User: A tryptophan near the end of a helix marks the site on my target, a helix-turn-helix domain-containing protein from the Patescibacteria group.

Target: MPDKKNLNLDNLPDLLTVREVAEILRVSPLTIKRWGKRGKLPAIRINSRGDRRYKKEAVLWMLGIQPKDQI

Starting nanobody: QVQLVEYGGGSVQAGGYLRLSCVASGSTSGIVFSGWYRQAPGKERELVASINNRGIIIYADSVKGRFTISRDNAKNTVYLQMNSLKPEDTAVYYCAAIQYRGTLSWYWGQGTQVTVSS

Folding the sequences together gives this model.
């Protein structure tokens, strides 16, 4: 996963971890967390430990990919 | 399929300026995201600035107000204007692009050295 040059969007899960988002955007996990705090990429907390998930749709929007381009 | 070439790197004194260019060639249709990353010795590569096809621009906090990203679609070129340069801006600067044609493909340039001396 870390070194993939090509990604099929249908193979991505609907919710992504910090590390998955960092790999897709080629930024550090710290950057992803900062964007969450600033509202650029909202995090979803999925348990009492505060583990973060990110909607695939939101990540693709940051990349400039329109929803209809996926179909 | 896409080749990216950086231009404009070099050495300047603190307070100076440089303008980087990234020229894309080959099968460039479908580029949706373009950006500049940099890597200093012993550090992780970091995003400096990006622009997507919706016009959304992202800057690293360390460069906000000093660097400006822009794009000329007719020339397939993305620019980074770097003003008020500091020694901590010293790094190899890489152009990157994402092409979407049903799948995402990442492309990188070879990098251009920027050196800022005090």
């Amino acid at each position: 996963m870390p070194d993939k040059k090509n990604l099929n969007l249908d193979n991505l899960p609907d919710l992504l971890t910090v590390r998955e988002v960092a790999e897709i955007l080629r930024v550090s996990p710290l950057t992803i967390k900062r964007w969450g705090k600033r509202g650029k990429l909202p995090a979803i907390r999925i348990n009492s430990r505060g583990d973060r998930r990110y909607k695939k749709e939101a990540v693709l929007w940051m990349l400039g990919i329109q929803p209809k381009d996926q179909i | 399929q896409v080749q990216l070439v950086e231009y404009g790197g070099g050495s300047v004194q603190a307070g100076g300026y440089l303008r980087l260019s990234c020229v894309a060639s080959g099968s460039t249709s479908g580029i949706v995201f373009s950006g500049w990353y940099r890597q200093a010795p012993g550090k992780e590569r970091e995003l400096v600035a990006s622009i997507n096809n919706r016009g959304i621009i992202i800057y690293a906090d360390s460069v906000k107000g000093r660097f400006t990203i822009s794009r000329d679609n007719a020339k397939n070129t993305v620019y980074l204007q770097m003003n008020s340069l500091k020694p901590e801006d010293t790094a190899v600067y890489y152009c990157a692009a994402i092409q979407y044609r049903g799948t995402l493909s990442w492309y990188w340039g070879q990098g251009t050295q920027v050196t800022v001396s005090s």

Advisor: The structures and binding effects here all come from computation rather than measurement. That tryptophan is Trp61. Numbering runs sequentially along each chain, not by an antibody scheme. Substituted residues are the nanobody's, and the partners they touch are the target's. Each step is compared with the running best, initially your starting sequence.

User: Thr103 in CDR3 rests on Leu7 and Asn8. Say whether T103P raises predicted binding.

Advisor: It doesn't; binding is flat. Proline only grazes Asn6, Leu7 and Asn8, so close packing here seems optional.

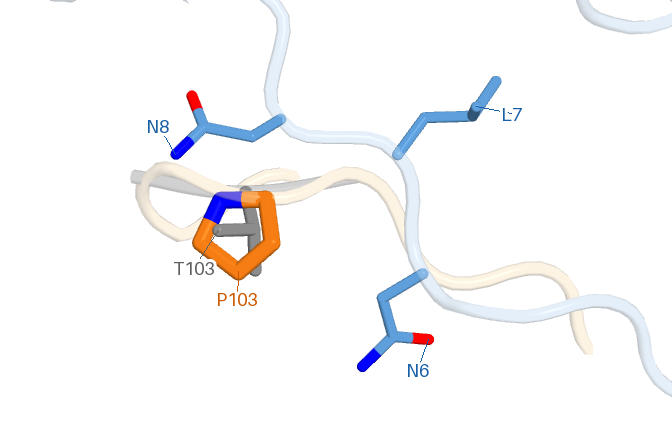
T103P beside Asn6, Leu7 and Asn8, with the old side chain gray, the new one orange and target residues blue. In every panel, a dashed line is a polar contact in that particular model; the text counts only contacts that most of the models share.

User: Phe33 in CDR1 touches Leu63; Arg54 in CDR2 touches Trp61, Gly64 and Gln66. What's the predicted effect of F33Y with R54Y?

Advisor: Neutral. Tyr33 keeps Leu63, and Tyr54 lies against Trp61 and Gly64 while hydrogen-bonding to Gln66's backbone. The nanobody's Asn53 loses Gly64, perhaps offsetting that.

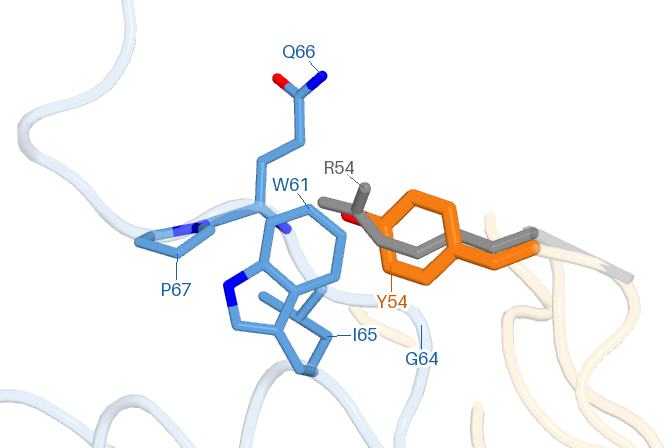
R54Y beside Trp61, Gly64 and Gln66.

User: Asn52 hydrogen-bonds to Met62's backbone, Tyr100 touches Leu9, Ile65 and Asp69, Ser105 bonds to Asn6, and Trp106 to Lys5 and Ile24. Are N52H, Y100I, S105V and W106Y a predicted upgrade?

Advisor: No, a downgrade. No reliable pose emerges. Several hydrogen bonds are at stake, but no single substitution can be blamed.

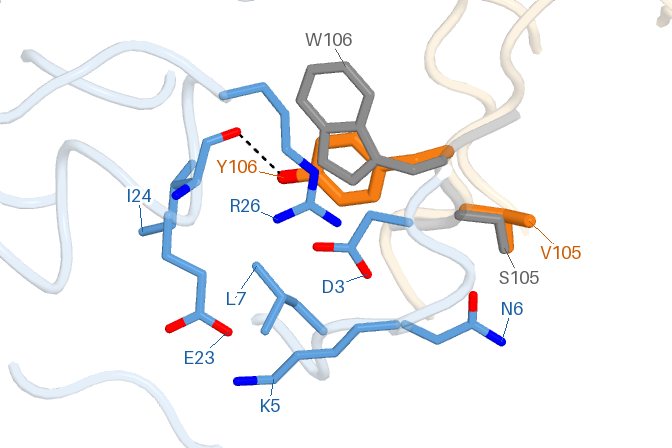
W106Y and S105V near Lys5, Asn6, Ile24 and Arg26.

User: Ile58 touches Trp35, and Leu104 touches Leu7, Leu9 and Ile65. Say whether I58R and L104V, with R54S and Y100W, raise predicted binding.

Advisor: They don't; they lower it. The pose is uncertain, leaving no contacts to explain why.

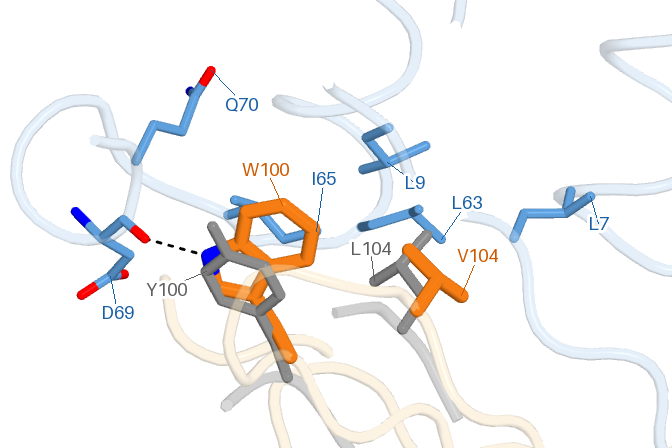
L104V and Y100W near Leu7, Leu9 and Ile65.

User: Ile56 rests on Trp61. What's the modelled effect of I56V with F33W, Y100R and L104Q?

Advisor: Negative, again without a dependable pose. Arginine and glutamine may suit the greasy Leu9 and Ile65 poorly, though all four changes are suspects.

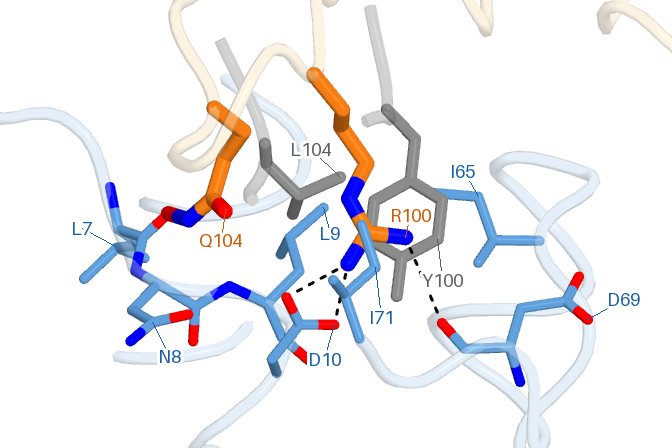
L104Q and Y100R near Leu7, Leu9 and Ile65.

User: Are R54T, I56L, I58N and L104I, at those positions facing Trp61, Trp35 and Leu9, a predicted upgrade?

Advisor: Yes, an upgrade, and the new running best. Thr54 merely brushes Gln66, Leu56 keeps Trp61, and Ile104 keeps Leu9, Ile65 and a backbone bond with Leu7. Asn58 retains Trp35 and adds a hydrogen bond to Lys40, a plausible but unisolated contributor.

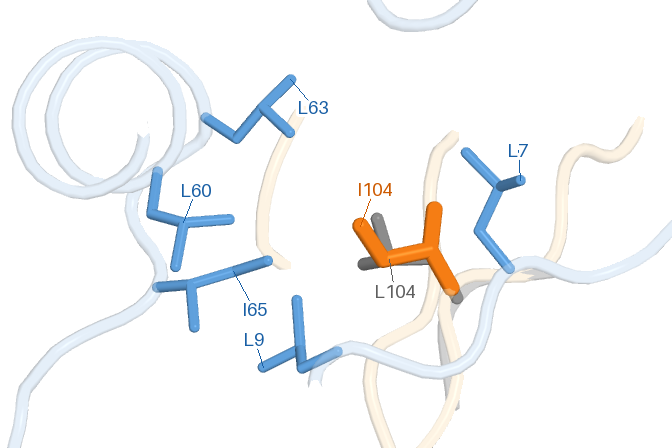
L104I beside Leu7, Leu9 and Ile65.

User: Asn52 now bonds to the backbone of Trp61 and Met62, and Asn58 to Lys40. Say whether N52D with N58D raises predicted binding.

Advisor: It doesn't; it lowers it sharply, and no trustworthy pose remains. Aspartate lacks asparagine's hydrogen-bond donor, which could matter at either position.

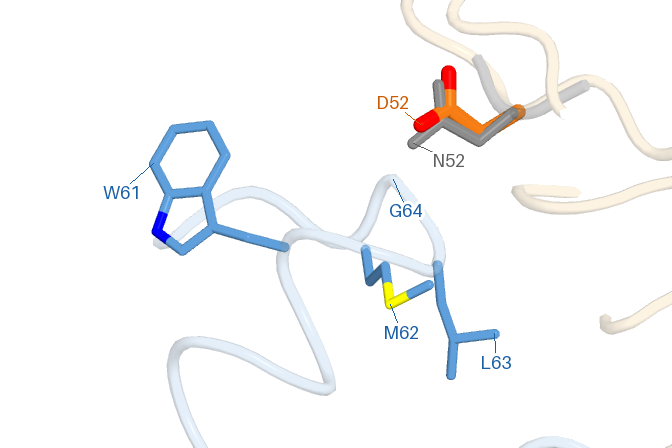
N52D near Trp61, Met62 and Gly64.

User: Tyr100 and Ile104 both touch Leu9 and Ile65. What's the computed effect of Y100S with I104T?

Advisor: Neutral. Ser100 hardly reaches Ile65, while Thr104 keeps Leu9 and hydrogen-bonds to Asp10. Those new bonds may compensate for lost packing.

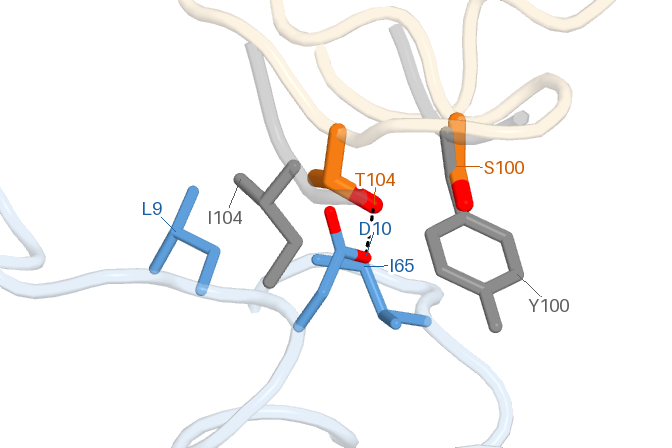
I104T and Y100S near Leu9, Asp10 and Ile65, with the old binder laid onto the new pose.

User: Val32 in CDR1 touches Ile65, and Ser105 bonds to Asn6. Is V32T with S105T a predicted upgrade?

Advisor: Yes, and both are carried forward. Thr105 keeps its bond, while Thr32 touches Gly64 and hydrogen-bonds to Leu63's backbone. Threonine offers valine's shape plus a hydroxyl, which probably suits this helix end, although the pair isn't separated.

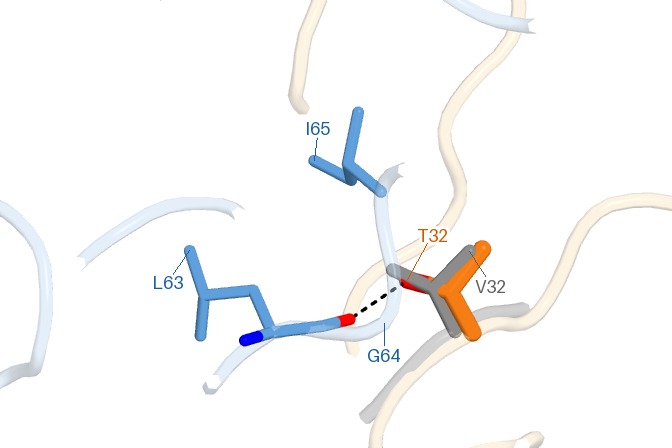
V32T beside Leu63, Gly64 and Ile65.

User: Asn52 and Leu56 meet Trp61, Tyr59 grazes Lys40, and Ile104 covers Leu7, Leu9 and Ile65. Say whether N52G, L56F, Y59L and I104G raise predicted binding.

Advisor: They don't; they lower it. Phe56 moves to Met62 and Leu59's backbone bonds to Lys40, but Gly52 holds nothing steadily and Gly104 keeps only its backbone bond. Removing two side chains likely costs more than the rest supplies.

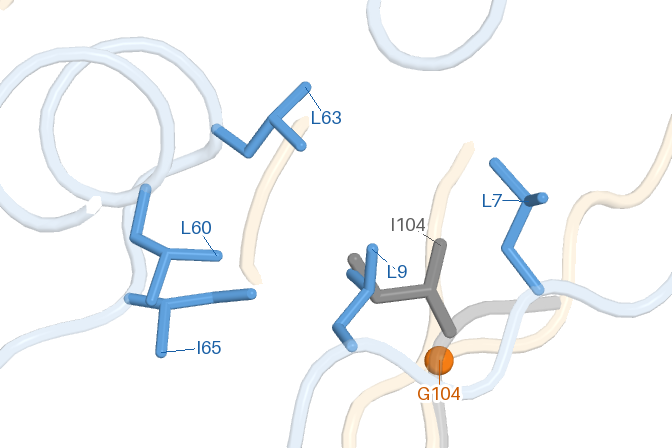
I104G beside Leu7, Leu9 and Ile65.

User: Asn53 touches Gly64 and bonds to its backbone. What's the predicted effect of N53S with I104F, on that same greasy patch?

Advisor: Neutral. Ser53 preserves the bond, and Phe104 trades Ile65 for Ile24. The patch apparently accommodates a ring.

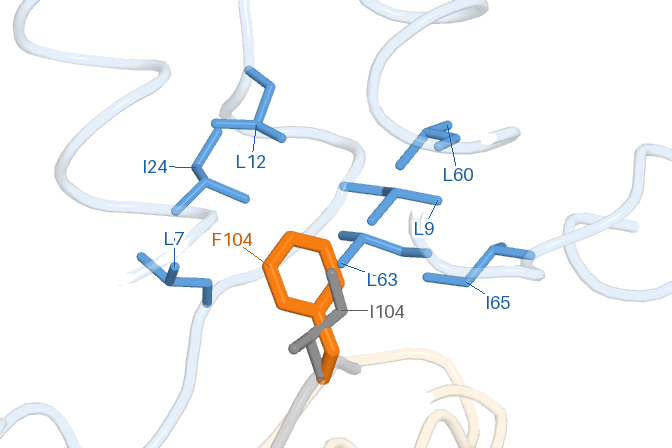
I104F beside Leu7, Leu9, Ile24 and Ile65.

User: Asn52 still bonds to Trp61 and Met62. Is N52D alone a predicted upgrade?

Advisor: No, a large downgrade. Asp52 touches Gly64 but loses both backbone bonds. Helix ends like this expose carbonyl oxygens, which likely welcome an amide donor and repel a carboxylate.

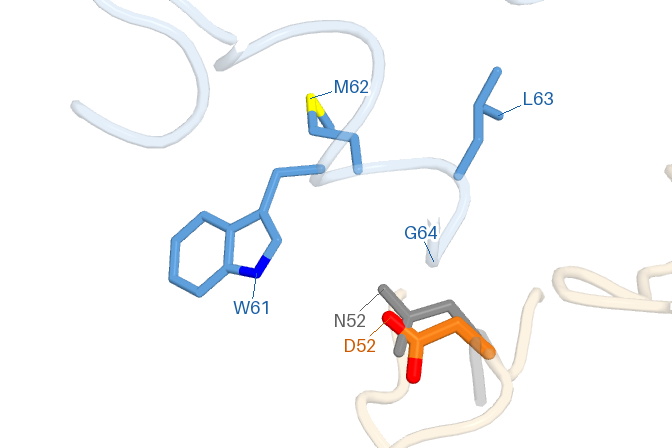
N52D beside Trp61, Met62 and Gly64.

User: Ile98 in CDR3 touches Leu63, Thr105 bonds to Asn6, and Trp106 lies on Leu25 and Arg26. Say whether I98L, T105L and W106I, with N52S, raise predicted binding.

Advisor: They don't; they lower it greatly, leaving no credible pose. Three hydrogen-bonding side chains change together, so the cause stays unresolved.

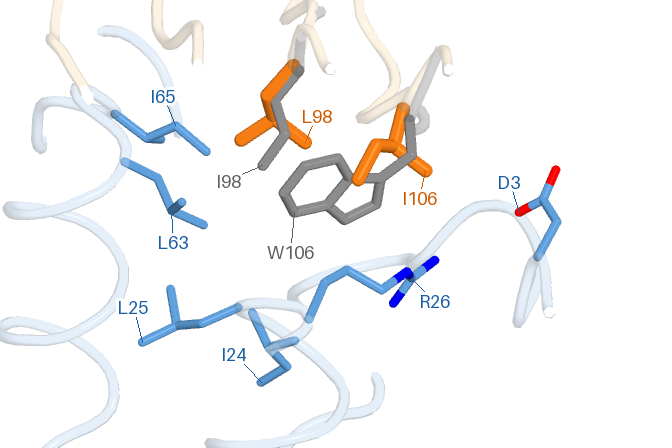
W106I and I98L near Leu25, Arg26 and Leu63, with the variant laid onto the earlier design's pose.

User: Thr103 still touches Leu7 and Asn8. What's the modelled effect of T103I?

Advisor: Neutral. Isoleucine adds contact with Asn6, but as with proline, this position seems tolerant.

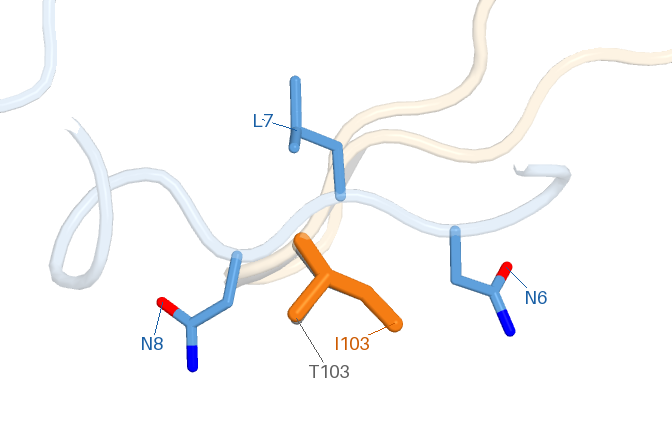
T103I beside Asn6, Leu7 and Asn8.

User: Is I98V, shortening a side chain that touches Leu63, a predicted upgrade?

Advisor: Yes, and it joins the running best. Val98 scarcely reaches Leu63. The nanobody's Asn58 regains Trp35, while its Lys64 comes near the like-charged target Arg38. These contacts don't clearly explain the gain.

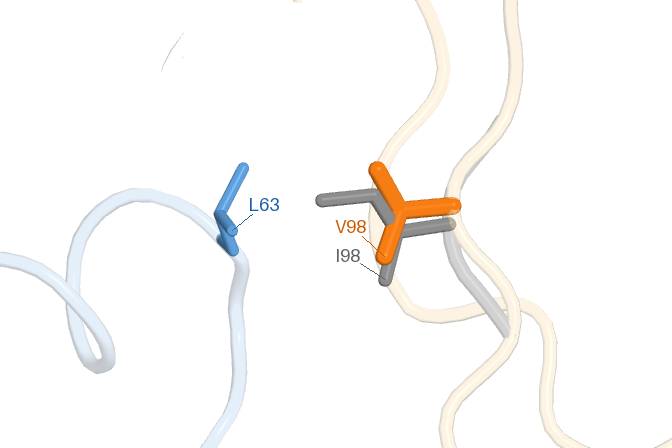
I98V beside Leu63.

User: Phe33 touches Leu63, Thr54 grazes Gln66, Thr103 now skims Asn6 to Asn8, and Ile104 covers its patch. Say whether F33Y, T54Y, T103I and I104M raise predicted binding.

Advisor: They do, and all are kept. Tyr33 holds Leu63, and Ile103 settles against Asn6 to Asn8. Tyr54 covers Trp61, Gly64 and Gln66, hydrogen-bonding to the last, while flexible Met104 additionally reaches Leu63. Broader packing is the likely reason, with credit undivided.

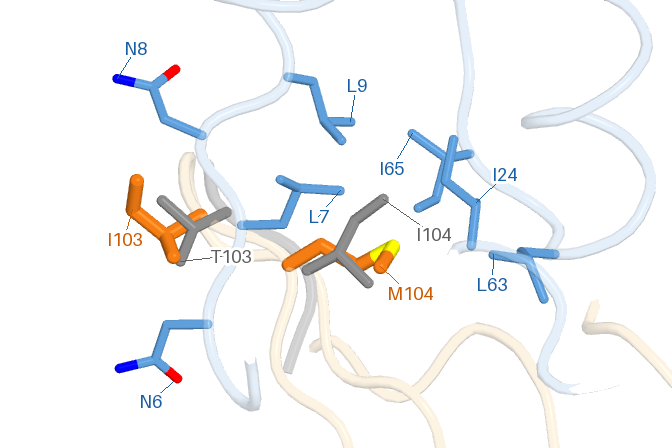
I104M and T103I beside Asn6, Leu7, Leu9, Leu63 and Ile65.

User: Tyr33 touches Leu63, Tyr100 and Met104 touch Leu9 and Ile65, and Trp106 spans Leu25, Arg26 and Leu63. What's the predicted effect of Y33F, Y100L, M104F and W106E?

Advisor: Strongly negative, with no convincing pose. I suspect the charge replacing tryptophan's broad ring, but that isn't isolated.

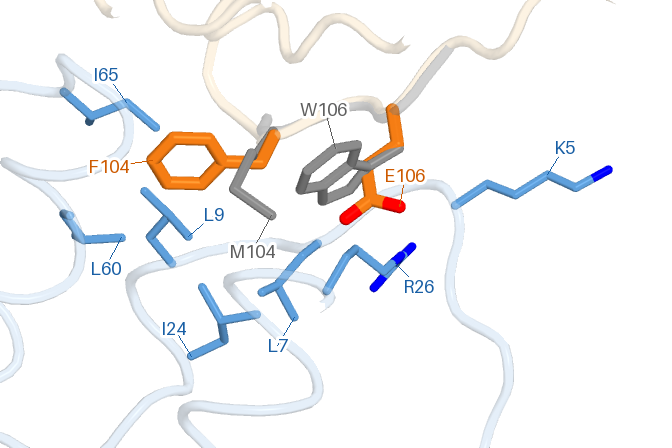
M104F and W106E near Leu7, Leu9, Ile24 and Arg26, with the variant laid onto the earlier design's pose.

User: With Tyr33 resting on Leu63, is Y33F alone a predicted upgrade?

Advisor: No, more of a sidegrade. Phenylalanine keeps that contact, so the hydroxyl seems dispensable.

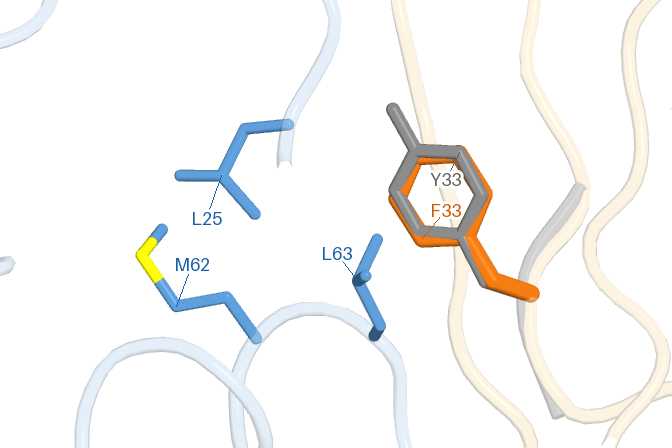
Y33F near Leu25, Met62 and Leu63.

User: Say whether Y33E, at that same Leu63 contact, raises predicted binding.

Advisor: It doesn't; it lowers it steeply, and the pose becomes unreliable. Replacing a ring with a charge against leucine probably costs both packing and solvation.

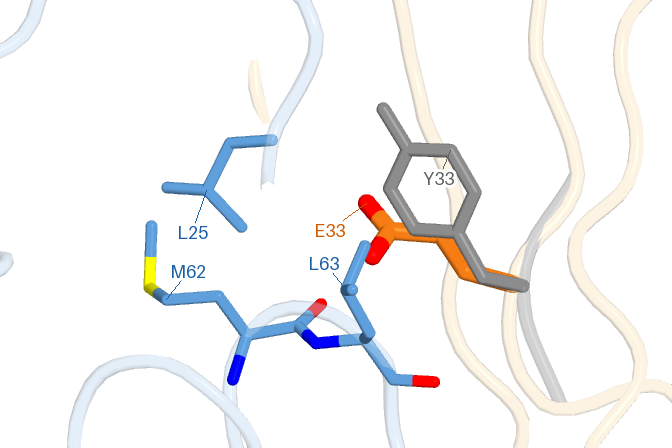
Y33E near Leu25, Met62 and Leu63, with the variant laid onto the earlier design's pose.

User: Which design comes out best, and what does this target want?

Advisor: The best carries V32T, F33Y, R54Y, I56L, I58N, I98V, T103I, L104M and S105T. It has a confidently modelled interface and is predicted to bind far better than the start.

Final nanobody: QVQLVEYGGGSVQAGGYLRLSCVASGSTSGITYSGWYRQAPGKERELVASINNYGLINYADSVKGRFTISRDNAKNTVYLQMNSLKPEDTAVYYCAAVQYRGIMTWYWGQGTQVTVSS

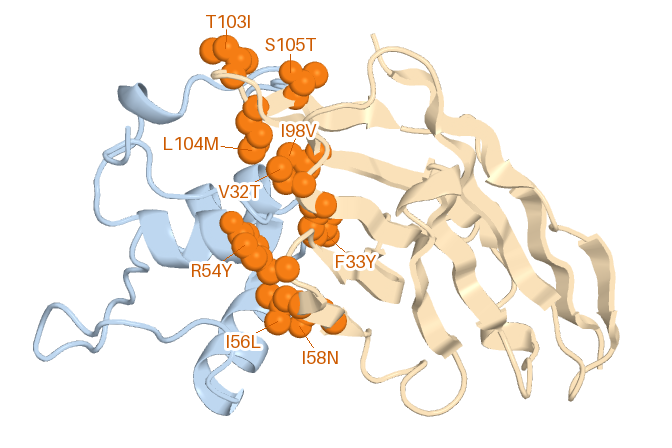
The whole final complex, with the target pale blue, the nanobody pale orange and side chains differing from the start as orange spheres.

The predictions favor hydrogen-bond donors facing the backbone of target Trp61 to Leu63, most clearly Asn52 and probably Thr32. They favor phenylalanine or tyrosine at 33 against Leu63, and valine over isoleucine at 98.

With less certainty, they favor Tyr54 and Leu56 on Trp61, Asn58 toward Lys40, a hydroxyl at 105 for Asn6, and a sizeable nonpolar side chain at 104 over Leu7, Leu9 and Ile65. Position 103 is permissive. Every set replacing Trp106 fares worse, though it never changes alone. The framework's Tyr37, Leu47, Asp61 and Trp108 also meet the target but go untested.

Above all, the predictions argue against aspartate at 52 and glutamate at 33.